The target, a PqqD family protein from Thomasclavelia: MKISNEYIIRDIAGEYIIVPVGQVALDFQGLITVNEIGVYIWELLQKKEITFDNLLAAILNEYDVSQTVAKQDLIDFLNQLIKRKILLDNGKIVEELMDEKKV

The starting design, an 89-residue minibinder: NKLLELLEKAKEFYKSKNYKEFIEIFLDFIEEALKLMKNEKSLSASEVYEIVKEFFENTPNDEAVEKFKKFVFKLIKELIKLKKKKKSQ

Co-folded model of the target and the binder:
């Protein structure tokens, strides 16, 4: 999984926001605000293709949170990205939402 | 005047159709405008909207420009609204 290059994250006045910078800007549906863990996830997804399991493992190593909470928060964040067509899998837009039983 | 410098840079990127760089510079403009509105109170939200409106009135108008203009104004509105939520107590 990887972030589309048509989006950036920006800190504006103490709020982290996802901003469309490509052709998708013409279909702008409002801001997505992102918390500190969401920024960490975004940066991992921006660097390189990463699996769900490796992404979850990185979160658990960096933050003092339970695996159950981290997994659900990760699924919820990735589903926000999927709904906005931000998330790619091997260069292809991910369209199917993630379910806890299937990851 | 930092706002005017940012708008002049944005104008160059807009003319060359460098829309990514334009959006990034316009985010810098909005951040400076928000600072002036909150900390120094030397700028109103209506003045920000008028500056941006005048910027677009001085550019060629077509269908792609109108869609991009709507994006910019919606972005400014959302960011001003977000800043005001922090002040509500």
């Amino acid at each position: 999984m990887k972030i589309s290059n048509e989006y950036i994250i920006r800190d504006i006045a103490g709020e982290y926001i996802i901003v469309p910078v490509g052709q998708v800007a013409l279909d702008f549906q409002g801001l997505i605000t992102v918390n500190e863990i969401g920024v960490y996830i975004w940066e991992l997804l921006q660097k390189k293709e990463i699996t769900f399991d490796n992404l979850l493992a990185a979160i658990l190593n960096e933050y003092d949170v339970s695996q159950t909470v981290a997994k659900q928060d990760l699924i919820d964040f990735l589903n926000q990205l999927i709904k906005r067509k931000i998330l790619l899998d091997n260069g292809k837009i991910v369209e199917e939402l993630m379910d806890e039983k299937k990851v | 005047n930092k706002l005017l410098e940012l708008l002049e840079k944005a104008k160059e990127f807009y003319k060359s159709k460098n829309y990514k760089e334009f959006i990034e510079i316009f985010l810098d403009f909005i951040e400076e405008a928000l600072k002036l509105m909150k900390n120094e109170k030397s700028l109103s939200a209506s003045e920000v909207y008028e500056i941006v409106k005048e910027f677009f009135e001085n550019t060629p108008n077509d269908e792609a420009v109108e869609k991009f203009k709507k994006f910019v104004f919606k972005l400014i509105k959302e960011l001003i609204k977000l800043k005001k939520k922090k002040k509500s107590q």

The site spans the target's strands, which present Ile8, Arg10, Ile12, Glu15 and Val19, and a nearby hydrophobic stretch including Pro20, Val21, Ala25, Leu26, Phe28 and Leu31. The binder meets it with helices 2 and 4. All structures and outcomes here are computed, and none comes from an experiment. Each candidate is made from, and compared with, the best design so far, called the parent. Residues belong to the binder unless identified as the target's.

What does Leu75Ala + Leu82Phe + Lys83Arg do?

On helix 4, Leu75 grazes target Phe28 and Leu31, Leu82 rests against target Glu15 and Thr33, and Lys83 touches target Ala13. The candidate ranks far worse and has no reliable placement on the target. Lost bulk at 75 or crowding at 82 could be responsible, but the swaps cannot be separated.

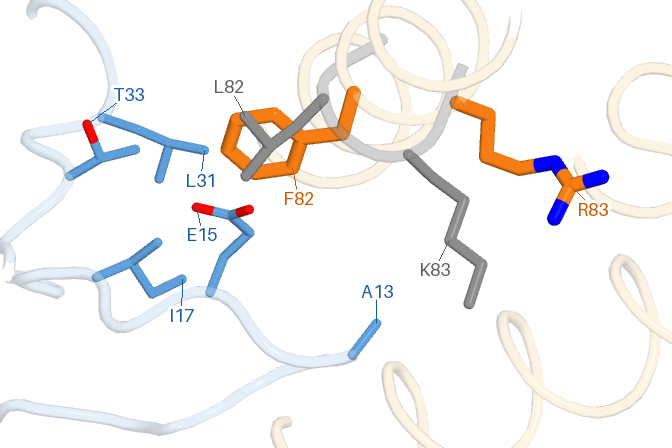
Leu82Phe + Lys83Arg, laid onto the parent's pose near target Ala13, Glu15 and Thr33, with old side chains gray, new ones orange and target residues blue. Each close-up shows one of several predicted models, with close polar atoms joined by dashes; only those that persist from model to model count as bonds in the text.

How does Leu27Phe fare?

Leu27, on helix 2, nestles against target Arg10, Ile12 and Val19. The swap is predicted to diminish binding greatly, and no dependable complex emerges. Both side chains are hydrophobic, so the likely trouble is shape: a broad, rigid ring may not fit where leucine does.

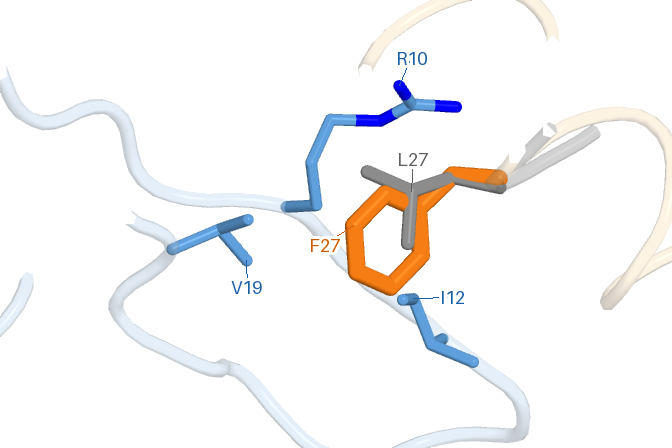
Leu27Phe beside target Arg10, Ile12 and Val19.

What comes of Lys86Asn?

Lys86, on helix 4, lies against target Glu15, forms a salt bridge with it, and hydrogen-bonds to the backbone of target Ala13. The candidate ranks about the same, and the parent stays. Asn86 hydrogen-bonds to target Glu15, which suggests that a neutral polar contact can stand in for the charge pair.

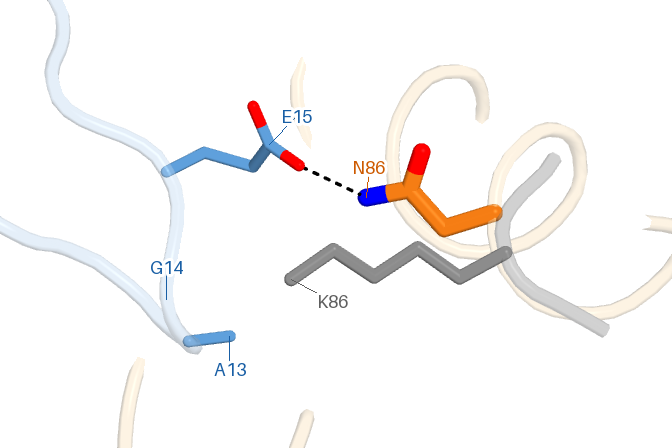
Lys86Asn near target Ala13, Gly14 and Glu15.

What happens with Glu24Arg + Glu31Asn + Leu34Arg?

Along helix 2, Glu24 touches target Ile8 and shares a backbone hydrogen bond with target Arg10. Glu31 forms a salt bridge with that arginine, and Leu34 brushes target Ile12. The combination is predicted to be very harmful, leaving the binder's position uncertain. Removing acids and adding arginines near a positive target residue plausibly turns attraction into repulsion.

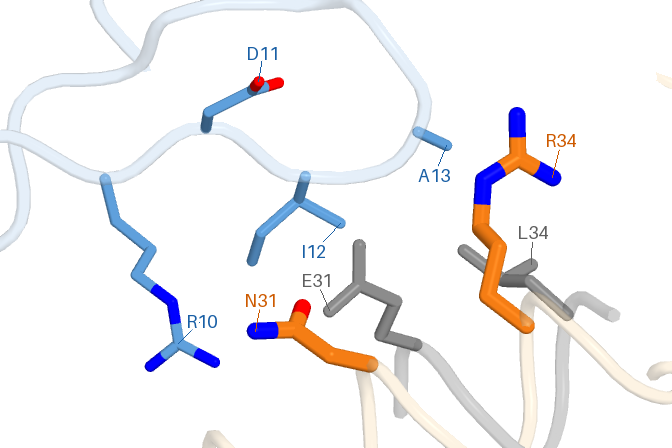
Glu31Asn + Leu34Arg, laid onto the parent's pose beside target Arg10, Asp11, Ile12 and Ala13.

Where does Leu27Gly + Leu75Ile + Leu79Tyr rank?

Leu27 contacts target Arg10, Ile12 and Val19, Leu75 skims target Phe28 and Leu31, and Leu79 on helix 4 presses against target Ile12 and Leu31. This candidate ranks far worse, without a trustworthy bound structure. Glycine removes a side chain and tends to loosen helices, while tyrosine brings a large ring and a hydroxyl to a hydrophobic patch. Either could contribute.

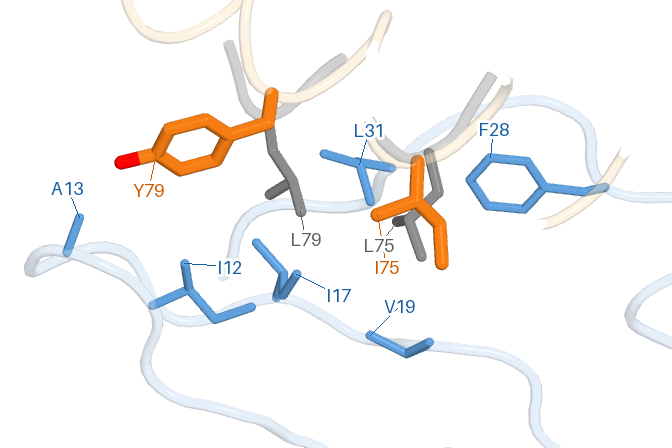
Leu75Ile + Leu79Tyr, laid onto the parent's pose near target Ile12, Phe28 and Leu31.

What is the effect of Lys83Ala?

Lys83 leans on Ala13 in a target loop, with no salt bridge to the target. The swap is predicted to be helpful, and this candidate becomes the parent. Ala83 only just reaches target Ala13, so added contact does not explain the gain. A small, helix-favoring residue may suit this spot better than a long, charged one.

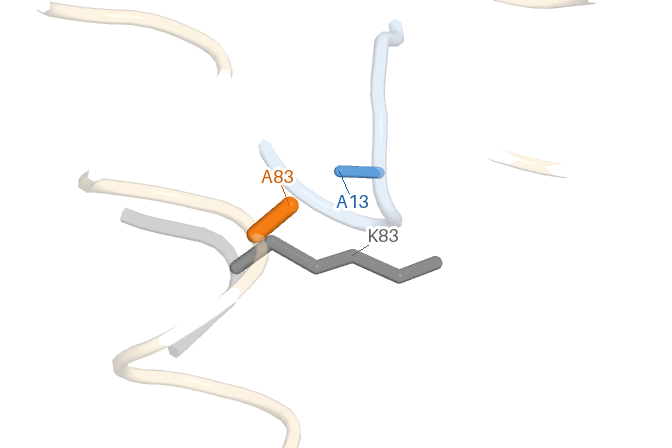
Lys83Ala next to target Ala13.

How does Tyr14Phe + Lys20His + Leu82Met compare?

Tyr14, on helix 1, has no lasting target contact. Lys20, on helix 2, touches target Val21, and Leu82 in this parent rests on target Glu15. The candidate ranks better, and all three swaps are carried forward. Phe14 stays out of contact, His20 keeps target Val21, and Met82 reaches target Ile12 and Ile17 as well as Glu15. Glu24 also regains target Ile8. Flexible methionine may settle better against the hydrophobic strand residues, although its share of the gain is not isolated.

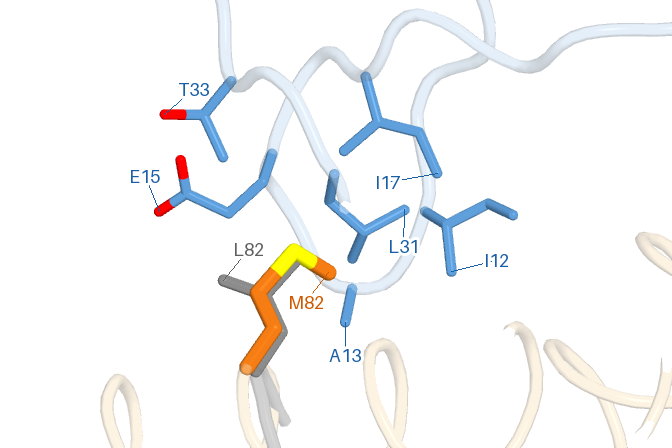
Leu82Met among target Ile12, Glu15, Ile17 and their neighbors.

What does Leu75Phe do?

Leu75 now sits against target Phe28. The swap is predicted to diminish binding and is not kept. Phe75 touches target Val19, Phe28 and Leu31, and Glu78 gains a hydrogen bond to the backbone of target Leu31. These extra contacts do not explain the loss; accommodating the ring may strain the surrounding packing.

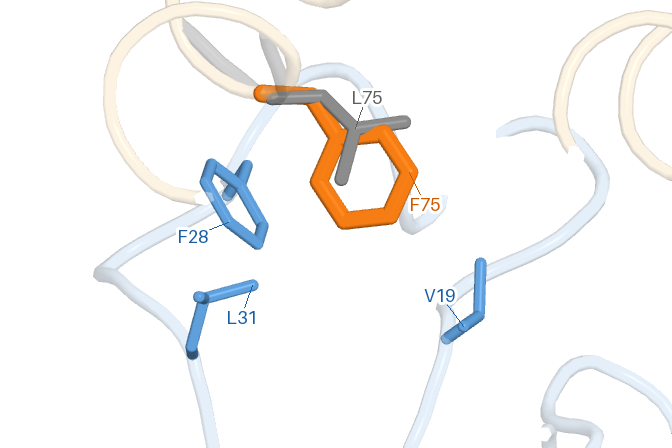
Leu75Phe with target Val19, Phe28 and Leu31.

What happens with Ala64Asp?

Ala64 lies on helix 4 and makes no consistent contact with the target. The swap is predicted to be harmless, with no gain either, so the parent is unchanged. Asp64 also stays clear of the target, which is probably why its charge matters little.

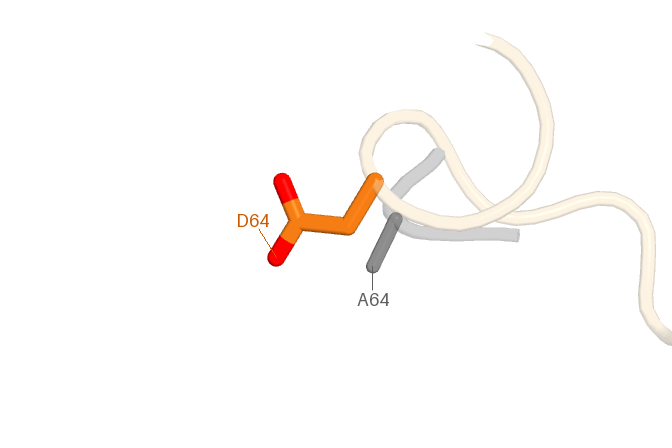
Ala64Asp, with no target residue close enough to be drawn.

How does Ile23Thr + Glu78Ser + Met82Val fare?

Ile23, on helix 2, touches target Val21. On helix 4, Glu78 lies against target Gly30 and Leu31, and Met82 spans target Ile12, Glu15 and Ile17. The candidate ranks worse. Thr23 keeps its partner, but Ser78 retains only target Leu31 and Val82 only target Glu15. Target Phe28 also loses its backbone hydrogen bond with Lys74 and its contact with Leu75. Together, the shorter side chains probably cover too little of the site.

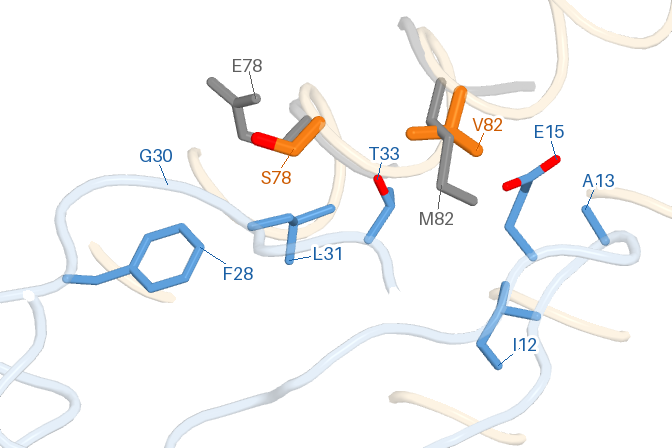
Glu78Ser + Met82Val near target Ile12, Glu15, Gly30 and Leu31.

What comes of Leu3Ile + Lys38Leu + Lys74Gln?

Leu3 on helix 1 and Lys38 on helix 2 have no persistent target contact. Lys74, on helix 4, rests on target Phe28 and hydrogen-bonds to its backbone. The set is predicted to boost binding and gives the new parent. Ile3 and Leu38 remain off the interface, and Gln74 touches target Phe28 without the hydrogen bond. Leu75 loses its contact with that residue, and Lys86 its bond to the backbone of target Ala13. The contacts offer no explanation for the gain, which might arise within the binder's own fold.

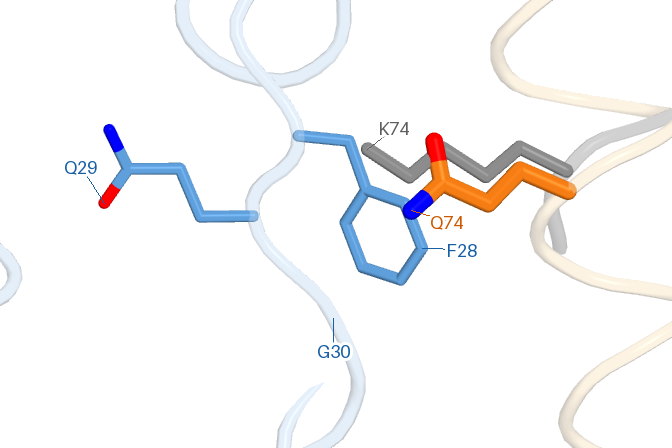
Lys74Gln beside target Phe28, Gln29 and Gly30.

Where does Phe71Ile rank?

The ring of Phe71, on helix 4, sits among target Pro20, Ala25 and Phe28. This candidate ranks far worse. Ile71 touches target Ala25 and Leu26 instead, while Leu75 picks up target Phe28. Hydrophobicity alone seems insufficient here, probably because isoleucine lacks the reach and flat face that suit the target's proline and aromatic ring.

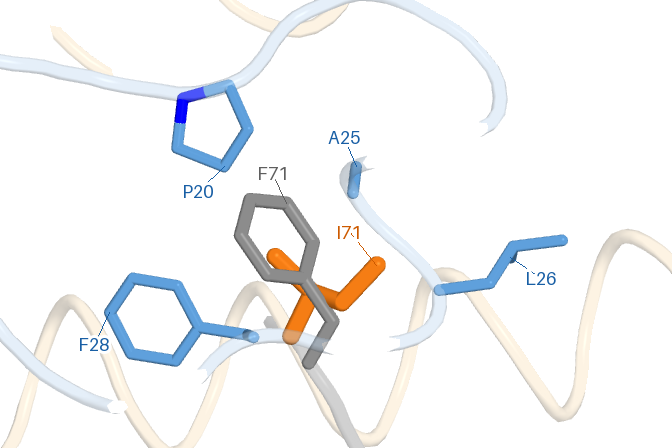
Phe71Ile among target Pro20, Ala25, Leu26 and Phe28.

What is the effect of Glu31Val + Leu34Phe + Met82Asn?

Glu31 pairs with the charge of target Arg10, Leu34 lightly brushes target Ile12 and Ala13, and Met82 covers target Ile12, Glu15 and Ile17. These swaps are predicted to diminish binding sharply, and the binder cannot be placed reliably. Valine cannot form a salt bridge, and asparagine is a poor partner for isoleucines, so there are several possible causes.

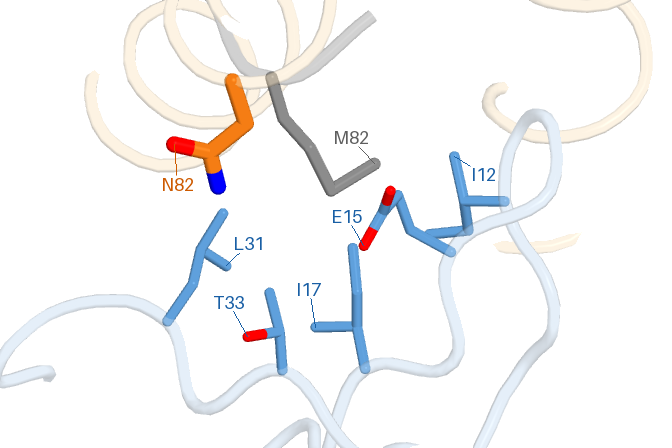
Met82Asn near target Ile12, Glu15 and Ile17.

How does Glu24Ile + Phe68Pro + Met82Thr compare?

Glu24 touches target Ile8 and has its backbone hydrogen bond with target Arg10. Phe68, on helix 4, leans on target Leu26, and Met82 lies across target Ile12, Glu15 and Ile17. The candidate ranks far worse. Pro68 still meets target Leu26, but Ile24 merely grazes target Ile8 and Arg10, and Thr82 only skims target Glu15, Ile17, Leu31 and Thr33. Looser contact on both helices may be the cause, and proline could also distort helix 4.

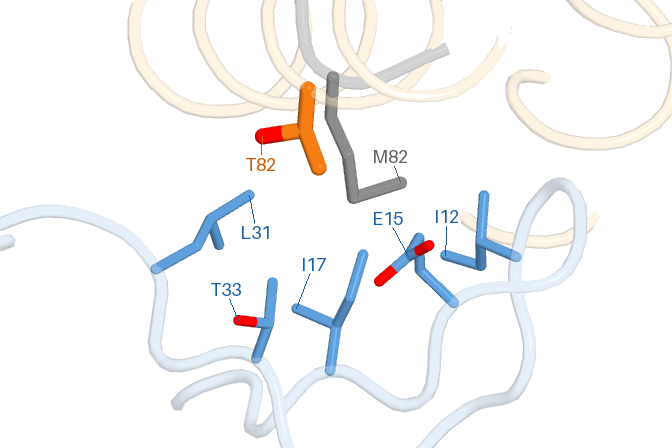
Met82Thr with target Ile12, Glu15, Ile17, Leu31 and Thr33.

What does Glu24Thr + Asp28Asn + Leu79Met do?

Glu24 engages target Ile8 and Arg10, and Asp28, a turn along helix 2, forms a salt bridge with that arginine. Leu79 sits against target Ile12, Ile17 and Leu31. The combination is predicted to be harmful. Thr24 scarcely reaches target Arg10, and Asn28 offers it a hydrogen bond in place of the salt bridge. Met79 keeps the leucine's partners, though Met82 loses target Ile12. A poorer match to the arginine is a plausible reason, but no swap is isolated.

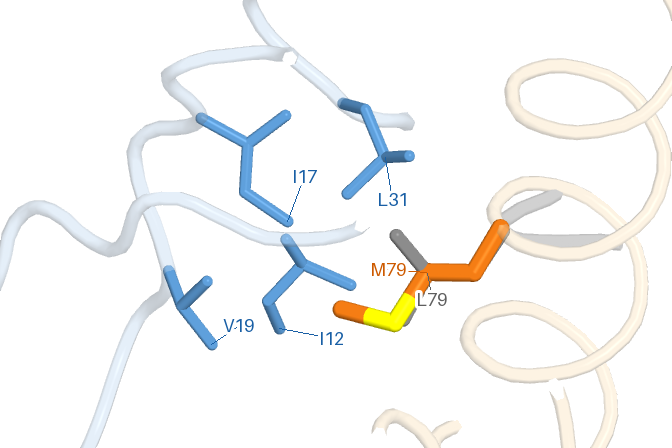
Leu79Met among target Ile12, Ile17, Val19 and Leu31.

What happens with Phe68Arg?

Phe68 rests against target Leu26. The candidate ranks about level with the parent, which stays. Arg68 makes only faint contact with target Leu26, while Lys67 picks that residue up. Met82 gains target Leu31, and Leu27 and Leu79 both lose target Ile12. The shifts may offset one another, and a ring at 68 appears dispensable.

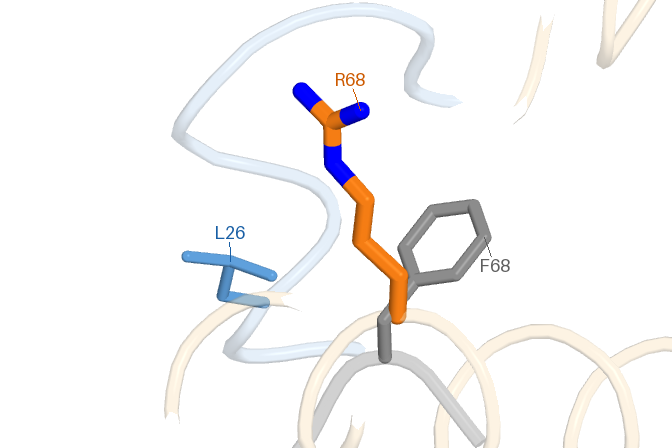
Phe68Arg next to target Leu26.

How does Glu31Asp + Phe71Ala + Met82Lys fare?

Glu31 forms its salt bridge with target Arg10, Phe71 meets target Pro20, Ala25 and Phe28, and Met82 contacts target Ile12, Glu15 and Ile17. Together the swaps are predicted to be very harmful. Asp31 gives up the salt bridge, touching target Ile12 and hydrogen-bonding to the backbone of target Ala13. Ala71 only brushes target Ala25 and Phe28, and Lys82 shifts to target Leu31 and Thr33. Leu34 gains target Ala13 and Leu75 gains target Phe28, while Leu27 loses target Ile12. The new contacts probably cannot replace the lost ring, charge pair and hydrophobic cover.

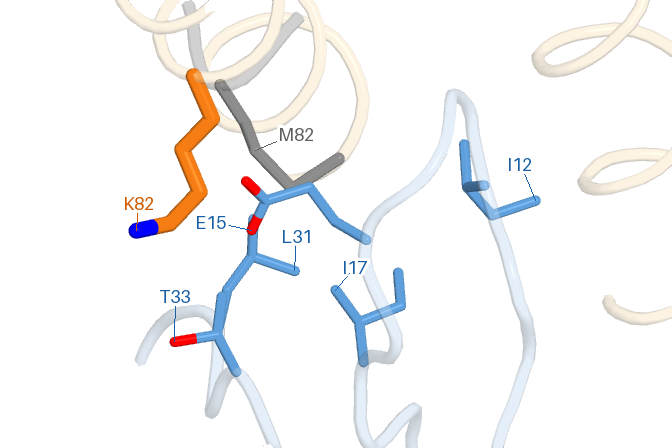
Met82Lys near target Ile12, Glu15, Ile17, Leu31 and Thr33.

Which design ranks best overall?

It carries Leu3Ile + Tyr14Phe + Lys20His + Lys38Leu + Lys74Gln + Leu82Met + Lys83Ala. It ranks far better than the starting design, and its interface is predicted with confidence.

Its sequence is: NKILELLEKAKEFFKSKNYHEFIEIFLDFIEEALKLMLNEKSLSASEVYEIVKEFFENTPNDEAVEKFKKFVFQLIKELIKMAKKKKSQ

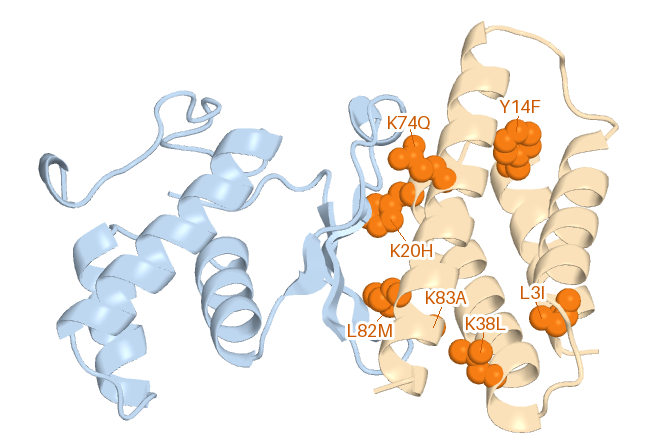
The whole final complex, with the target pale blue, the binder pale orange and the side chains that differ from the start as orange spheres.

What does this target want from a binder?

The predictions favor a closely fitted hydrophobic face on helices 2 and 4. Single swaps give the clearest evidence: an aromatic ring is favored at 71, against target Pro20, Ala25 and Phe28, while leucine is favored over phenylalanine at 27 and 75. Leu79 and Met82 cover target Ile12 and Ile17, and Glu24, Asp28 and Glu31 form an acidic row by target Arg10. Keeping the former hydrophobic and the latter acidic also appears favorable, although that evidence comes only from combined swaps.

Around this core, the predictions prefer alanine to lysine at 83 and tolerate asparagine at 86, arginine at 68 and aspartate at 64. They argue against rings at 27 or 75 and against losing the ring at 71. With less certainty, they also disfavor stripping acids from around target Arg10, adding positive charge there, placing short or charged residues at 82, and putting glycine or proline in the contact helices. A side chain's fit appears to matter more than how much of the target it touches.